Mutating a nanobody against a Hymenobacter nuclear transport factor 2 family protein

The site on this nuclear transport factor 2 family protein from Hymenobacter mixes acidic and basic side chains with exposed backbone, mostly on helices and loops. Water already solvates such groups well, so a binder has to compensate for the hydrogen bonds it displaces while fitting an uneven pattern of charge.

Target sequence: MHLPSVSLVLLTLVLGPAGEAQAQQATPATITQLEQQERQAVLRGDTTALKKLWAPEFVVNNPDNQIVTRPQILGFLRSGKIDYTTFERVIEKITITGDVAVAMGREIVTPEKKTTHAGKTVTRRYTDVWVRQGGAWRLTARQATNIVVQ

Starting nanobody (VHH): QVQLVESGGGLVQAGGSLKVSCAASGRTSSILVWAWFRQAPGKEREFVSGIDDEGITNYADSVKGRFTISRDNTKNTVSLQMDSLKPEDTAVYYCAATVTGSVVRRRPSRYDYWGQGTQVTVSS

Computed backbone of the complex, before any changes:
């Protein structure tokens, strides 16, 4: 009788290749994290992070009724045409089809001096289109439309 | 961490010139943006100038054309050349740096590291 026991199955968990491949698959959590990273980089003016998150061909249908390109948006960040004291993003829906993910929701921003509607609170609806390119998700297209300016 | 130390302050007559410098020690390769702020007695700290990691500069309107910011990534320094000085330029000048933003911002809260300041006094 009795028990031997020692077992130690406790493998140190190493996220193996399957775990890493699983984490790279398109899930709502993956897109949620990218959306918050992009929000934080815009709020901070972190253009190095944005160049990794934005596709080279990134375009925005913006609240000023213009289509603007990645170089133009980087210029707006530098000039203060995009500068917020606060920036909240509420993700309401994520739809994933293969290598394309679409996030939709609302944003609440408080613009600074040179940004349109400085001194007010702006609520807008947005759409972000993420595309997986070469093993990485890139923001490729965006729409943002002002709904309430107070 | 990063530590910043200013130098080069002093007393100068109106119309004169002065150069202040700031040297960084510690993890200086992480510095993305340098800025100068100043604070006169009884006033809030205000933005003077900044320079990003691509060398793009920004100046407060009150100093544009008179002050020149430059950075030396080899020495991990930022400098502010101040020409045509006026009595209203009298202040403590503070060096600031950030490792998290790559665009010059004018709010003090956007900067992670600060020096202790150097006094600049411009006499009439």
């Amino acid at each position: 009788m009795h028990l031997p026991s020692v077992s130690l199955v406790l493998l140190t968990l190493v996220l193996g290749p399957a775990g890493e491949a699983q984490a790279q698959q398109a899930t709502p959590a993956t897109i949620t994290q990218l959306e918050q990273q992009e929000r934080q980089a815009v709020l901070r003016g972190d253009t190095t992070a944005l160049k990794k998150l934005w596709a080279p061909e990134f375009v925005v249908n913006n609240p000023d009724n213009q289509i603007v390109t990645r170089p133009q948006i980087l210029g707006f960040l530098r000039s203060g045409k995009i500068d917020y004291t606060t920036f909240e993003r509420v993700i309401e829906k994520i739809t994933i089809t293969g290598d394309v993910a679409v996030a939709m929701g609302r944003e609440i921003v408080t613009p600074e001096k040179k940004t349109t509607h400085a001194g007010k609170t702006v609520t807008r609806r947005y759409t972000d289109v993420w595309v997986r390119q070469g093993g990485a998700w890139r923001l490729t297209a965006r729409q943002a439309t002002n709904i309430v300016v107070q | 961490q990063v530590q910043l130390v200013e130098s080069g302050g002093g007393l100068v007559q109106a119309g004169g010139s002065l150069k202040v410098s700031c040297a960084a020690s510690g993890r200086t390769s992480s510095i993305l943006v340098w800025a100068w702020f100043r604070q006169a007695p009884g006033k809030e700290r205000e933005f003077v100038s900044g320079i990003d990691d691509e060398g793009i500069t920004n100046y407060a309107d009150s100093v544009k054309g008179r002050f020149t910011i430059s950075r030396d990534n080899t020495k991990n320094t930022v400098s502010l050349q101040m020409d045509s000085l006026k009595p209203e330029d009298t202040a403590v000048y503070y060096c600031a740096a950030t490792v998290t933003g790559s665009v010059v911002r004018r709010r003090p809260s956007r900067y992670d590291y600060w020096g202790q300041g150097t006094q600049v006094t411009v006499s009439s």

All structures and binding outcomes here are predicted, not measured. Numbering runs sequentially along each chain, with no antibody scheme. Every mutation is made in the binder, starting from the best design so far, called the parent.

Trial 1. V to A at position 103, in CDR3. The valine lies against target G45, L77 and R78, and its backbone hydrogen bonds to that of G45. With this mutation, recognition of the target is predicted to deteriorate, so the parent stays. No reliable bound arrangement emerges. Alanine is probably too small to fill the valine's space.

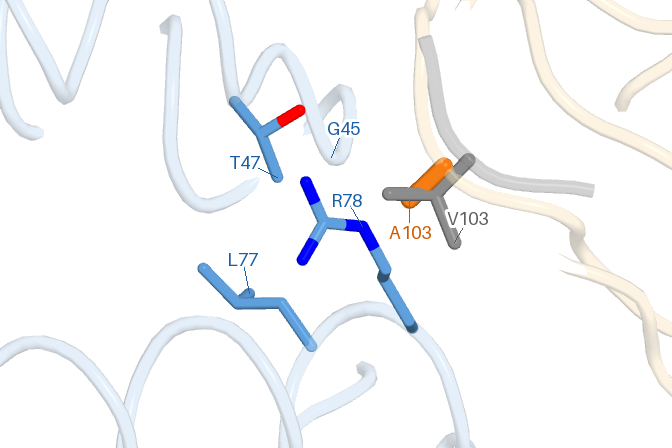
V to A at position 103 beside target G45, T47, L77 and R78, with the old side chain gray, the new one orange and target residues blue. These views use one predicted model apiece and draw its polar contacts as dashes; the text counts only contacts that most of the models share.

Trial 2. R to K at position 105, in CDR3. The arginine hydrogen bonds to the backbone of target L77 and I82, and rests against D83 in a salt bridge. The variant is predicted to bind far less strongly than the parent and is dropped. Its placement is uncertain. Lysine keeps the charge, but its single amine probably cannot span the partners that a broad guanidinium group reaches.

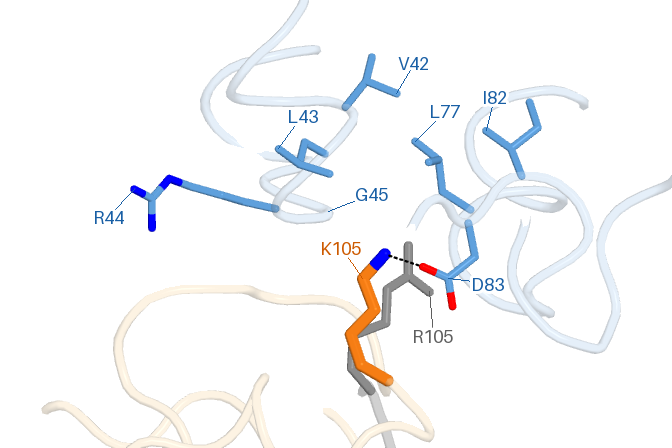
R to K at position 105, with target L77, I82 and D83.

Trial 3. R to T at position 110, in CDR3. The arginine pairs with target D83 and hydrogen bonds to the backbone of L43 and Y84. The computed effect on binding is a reduction, and the parent is kept. The complex cannot be modelled with confidence. Those bonds may help this parent, and threonine apparently offers nothing in exchange.

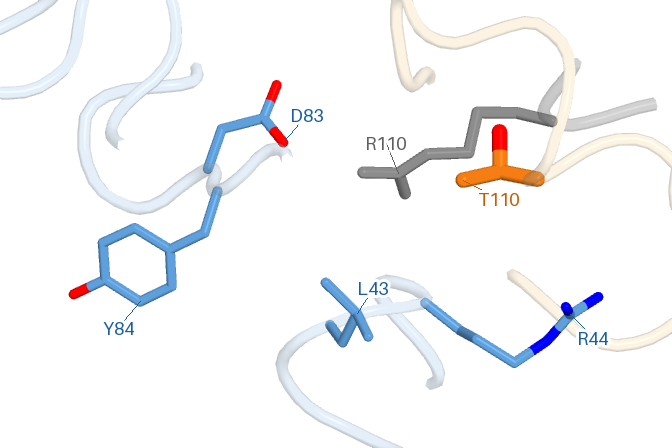
R to T at position 110, with target L43, D83 and Y84.

Trial 4. D to R at position 53, in CDR2, where the aspartate only grazes target T48. Predicted binding versus the parent: weaker, so the aspartate stays. No dependable pose results. Extra positive charge may be unwelcome near target K51 and R78, but so marginal a contact does not explain the loss.

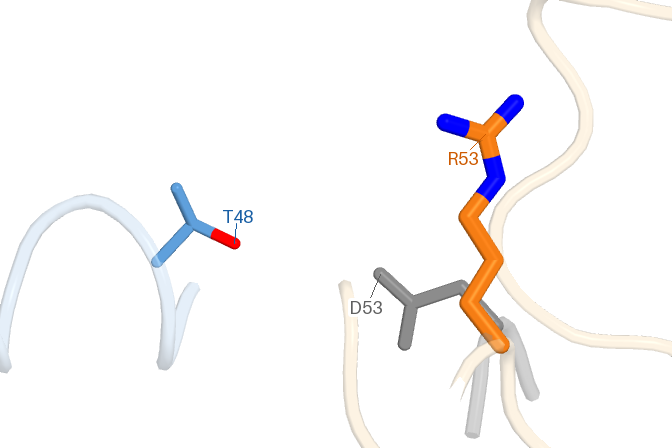
D to R at position 53, next to target T48.

Trial 5. R to E at position 106, in CDR3. The arginine sits near another positive charge, target K114. With this mutation, recognition is expected to improve, and the variant becomes the parent. The glutamate forms salt bridges with target K113 and K114, so the gain likely comes from turning repulsion into attraction.

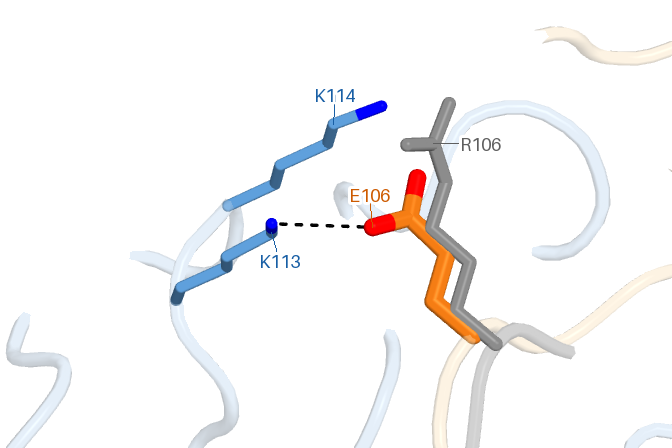
R to E at position 106, with target K113 and K114.

Trial 6. G to H at position 101, in CDR3. The glycine brushes target R44 and G45. The variant is modelled as binding less strongly than the parent and is set aside. Histidine rests against R44, while binder S102 gains contact with target D46 but loses hydrogen bonds to the backbone of G45 and T47. The ring's packing seemingly fails to repay that disturbance.

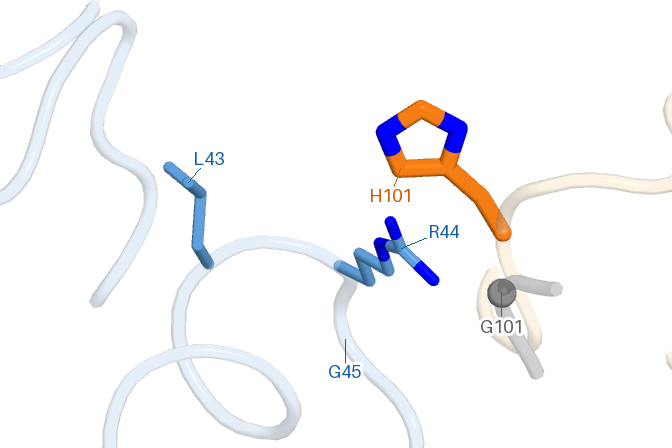
G to H at position 101, with target L43, R44 and G45.

Trial 7. I to Y at position 56, in CDR2. The isoleucine leans on target R78. The predicted effect on binding is an improvement, and the mutation is carried forward. Tyrosine also lies against R78, although binder D52 loses its salt bridge to that residue. An aromatic ring plausibly offers the arginine a broader surface and a cation–π attraction.

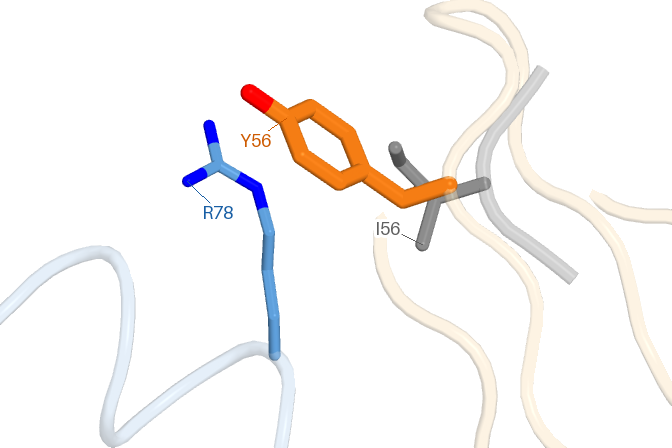
I to Y at position 56, beside target R78.

Trial 8. V to L at position 103. In the current parent, the valine contacts target G45 and R78. Computed binding versus the parent: weaker, so valine is retained. Leucine keeps both neighbours and also reaches target T47 and L77. It touches more, but its bulk may crowd the junction or shift the loop.

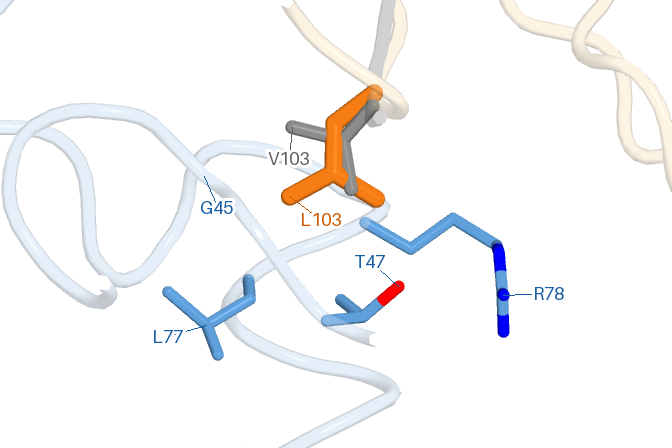
V to L at position 103, among target G45, T47, L77 and R78.

Trial 9. E to Y at position 54, in CDR2. The glutamate forms a salt bridge with target K51. With tyrosine here, recognition is predicted to deteriorate, and the parent stands. The tyrosine hydrogen bonds to K51, and binder D52 regains its bridge to target R78. A neutral hydroxyl is probably a poorer partner than a carboxylate for this basic patch.

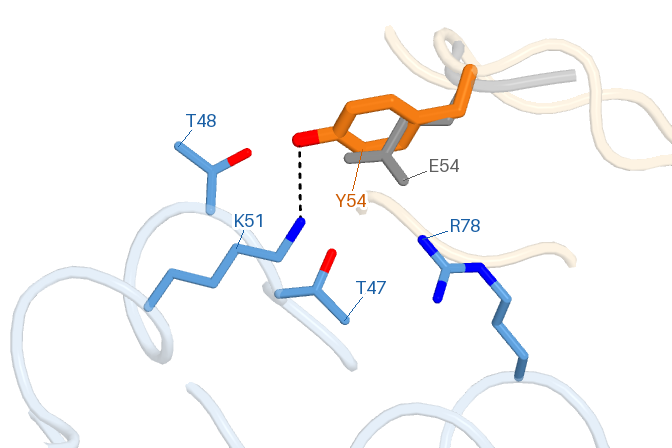
E to Y at position 54, with target K51 and R78.

Trial 10. V to I at position 103, where the valine sits against target G45 and R78. The variant is expected to bind less strongly than the parent and is not kept. Isoleucine adds contacts with target T47 and L77, and binder D52 again pairs with R78. Since isoleucine shares valine's branching, the extra volume is the likelier problem.

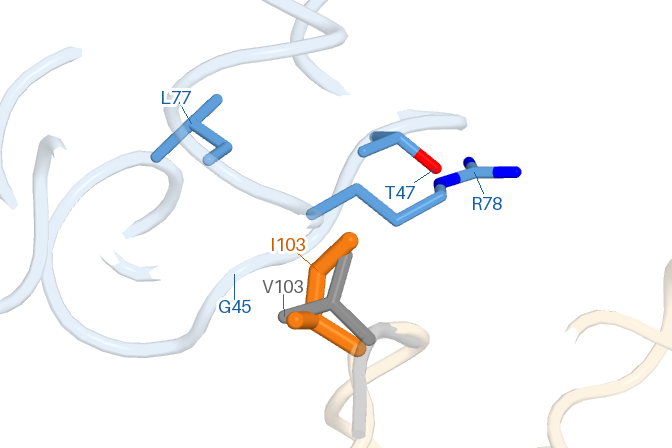
V to I at position 103, among target G45, T47, L77 and R78.

Trial 11. R to S at position 105. The arginine engages target D83 and the backbone of L77 and I82. The modelled effect on binding is a large reduction, leaving the parent unchanged. No convincing complex emerges. Serine is uncharged and presumably too short to reach these partners.

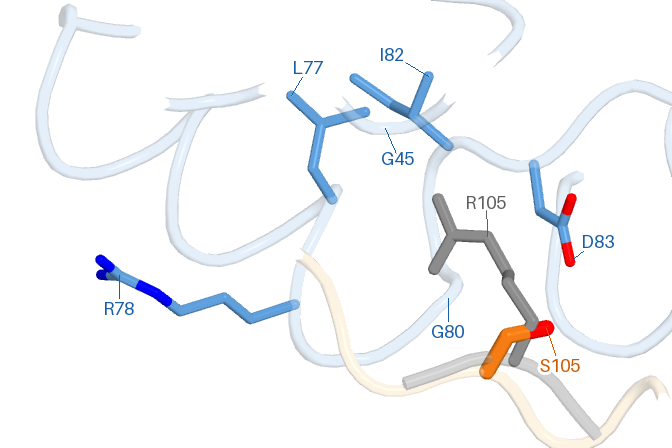
R to S at position 105, with target L77, I82 and D83.

Trial 12. R to H at position 105, replacing the same link to target L77, I82 and D83. Predicted binding versus the parent: far weaker, so arginine stays. The binder again cannot be placed reliably. Histidine can donate hydrogen bonds, but it is shorter and mostly neutral, and likely cannot rebuild the network.

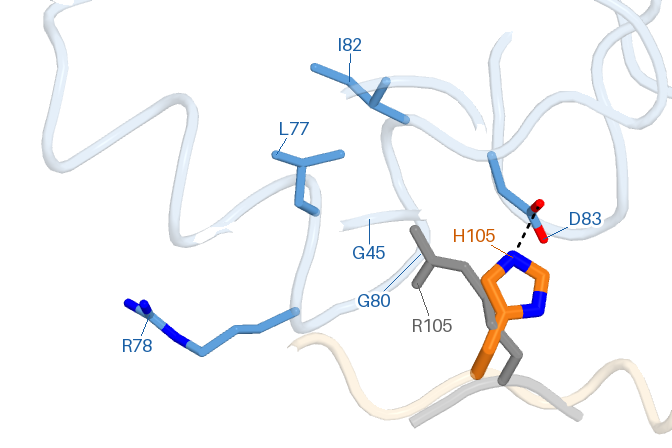
R to H at position 105, with target L77, I82 and D83.

Trial 13. Y to I at position 56, together with V to A at position 103. Both old residues lie against target R78, and the valine also meets G45. With both mutations, recognition is predicted to deteriorate sharply, and neither is kept. The bound geometry is uncertain. Trials 1 and 7 disfavor each replacement separately, so both probably contribute by loosening the packing around R78.

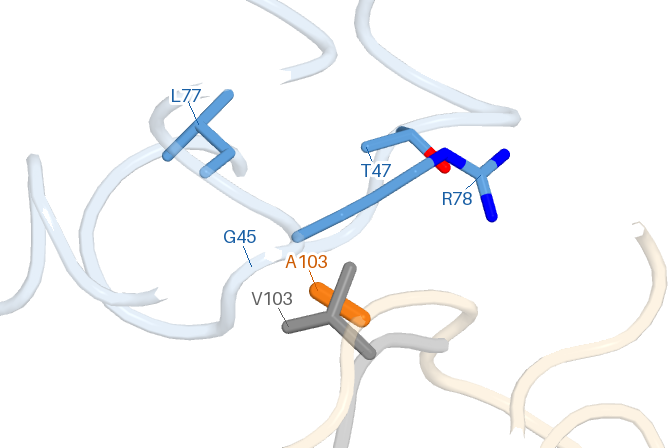
V to A at position 103, one of the paired mutations, with target G45, L77 and R78.

Trial 14. Y to D at position 56, where the ring rests on target R78. The variant is computed to bind less strongly than the parent, which is retained. Aspartate makes a salt bridge with R78, but that ion pair, with its cost in shed water, seems worth less than aromatic packing.

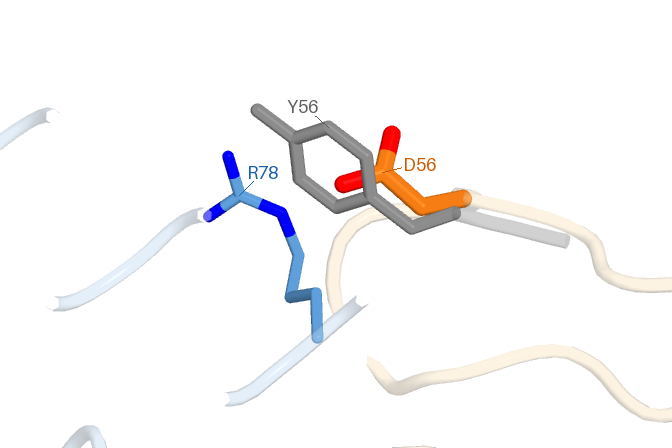
Y to D at position 56, beside target R78.

Trial 15. G to L at position 101, together with R to G at position 110. The old glycine skims target R44 and G45, while the arginine bonds to target D83 and the backbone of L43 and Y84. The predicted effect on binding is an improvement, and both mutations are kept. Leucine settles against R44, while the new glycine has no lasting target contact. Binder S102 shifts its backbone hydrogen bonding from target G45 to R44 and meets D46. Binder R107 gains packing against D83, and binder E54 loses its bridge to target K51. The resettled loop may compensate for the lost arginine, but neither mutation is tested alone, so neither can take the credit.

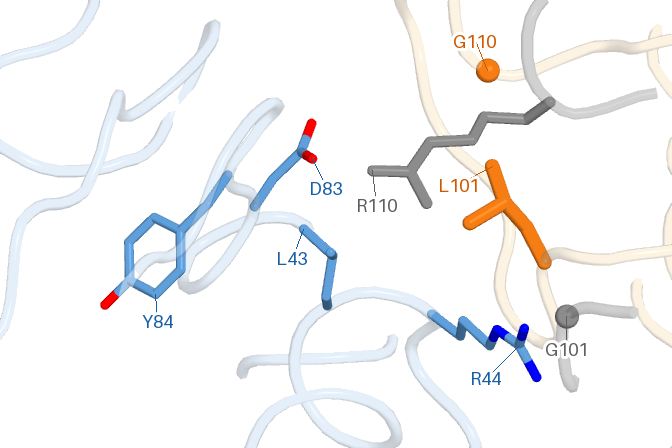
R to G at position 110 and G to L at position 101, with target L43, R44, D83 and Y84.

The best design comes from trial 15 and differs from the start by Y56, L101, E106 and G110. It is predicted to bind far better than the starting nanobody, with moderate confidence in the modelled interface.

Final sequence: QVQLVESGGGLVQAGGSLKVSCAASGRTSSILVWAWFRQAPGKEREFVSGIDDEGYTNYADSVKGRFTISRDNTKNTVSLQMDSLKPEDTAVYYCAATVTLSVVRERPSGYDYWGQGTQVTVSS

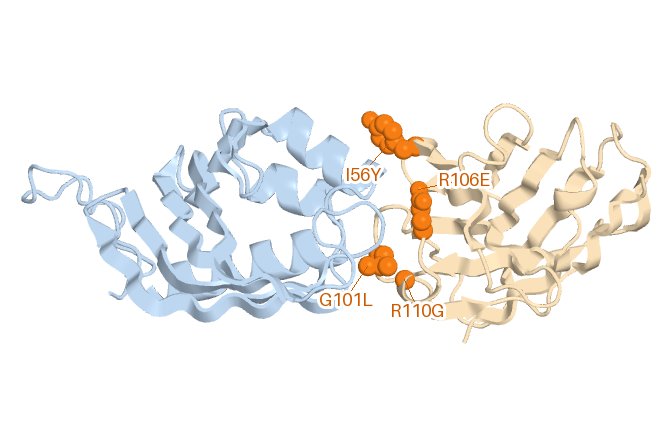
The whole final complex, with the target pale blue, the binder pale orange and side chains that differ from the start as orange spheres.

Against this target, the predictions most clearly favor arginine at binder position 105, joining target D83 to the backbone of L77 and I82. Lysine, serine and histidine all fall far short. They favor valine at 103 over smaller alanine or larger leucine and isoleucine, and tyrosine at 56 over isoleucine or aspartate for packing against target R78. Glutamate suits 106, facing target K113 and K114, and 54, near target K51 and R78. Binder S102 and R107 also carry contacts, though neither is varied.

Leucine at 101 and glycine at 110 are supported only as a pair, while histidine at 101, threonine at 110 and arginine at 53 each lower predicted binding. The predictions favor avoiding positive charge opposite the target's lysines and choosing side chains for fit, since touching more of the target does not by itself make a better design.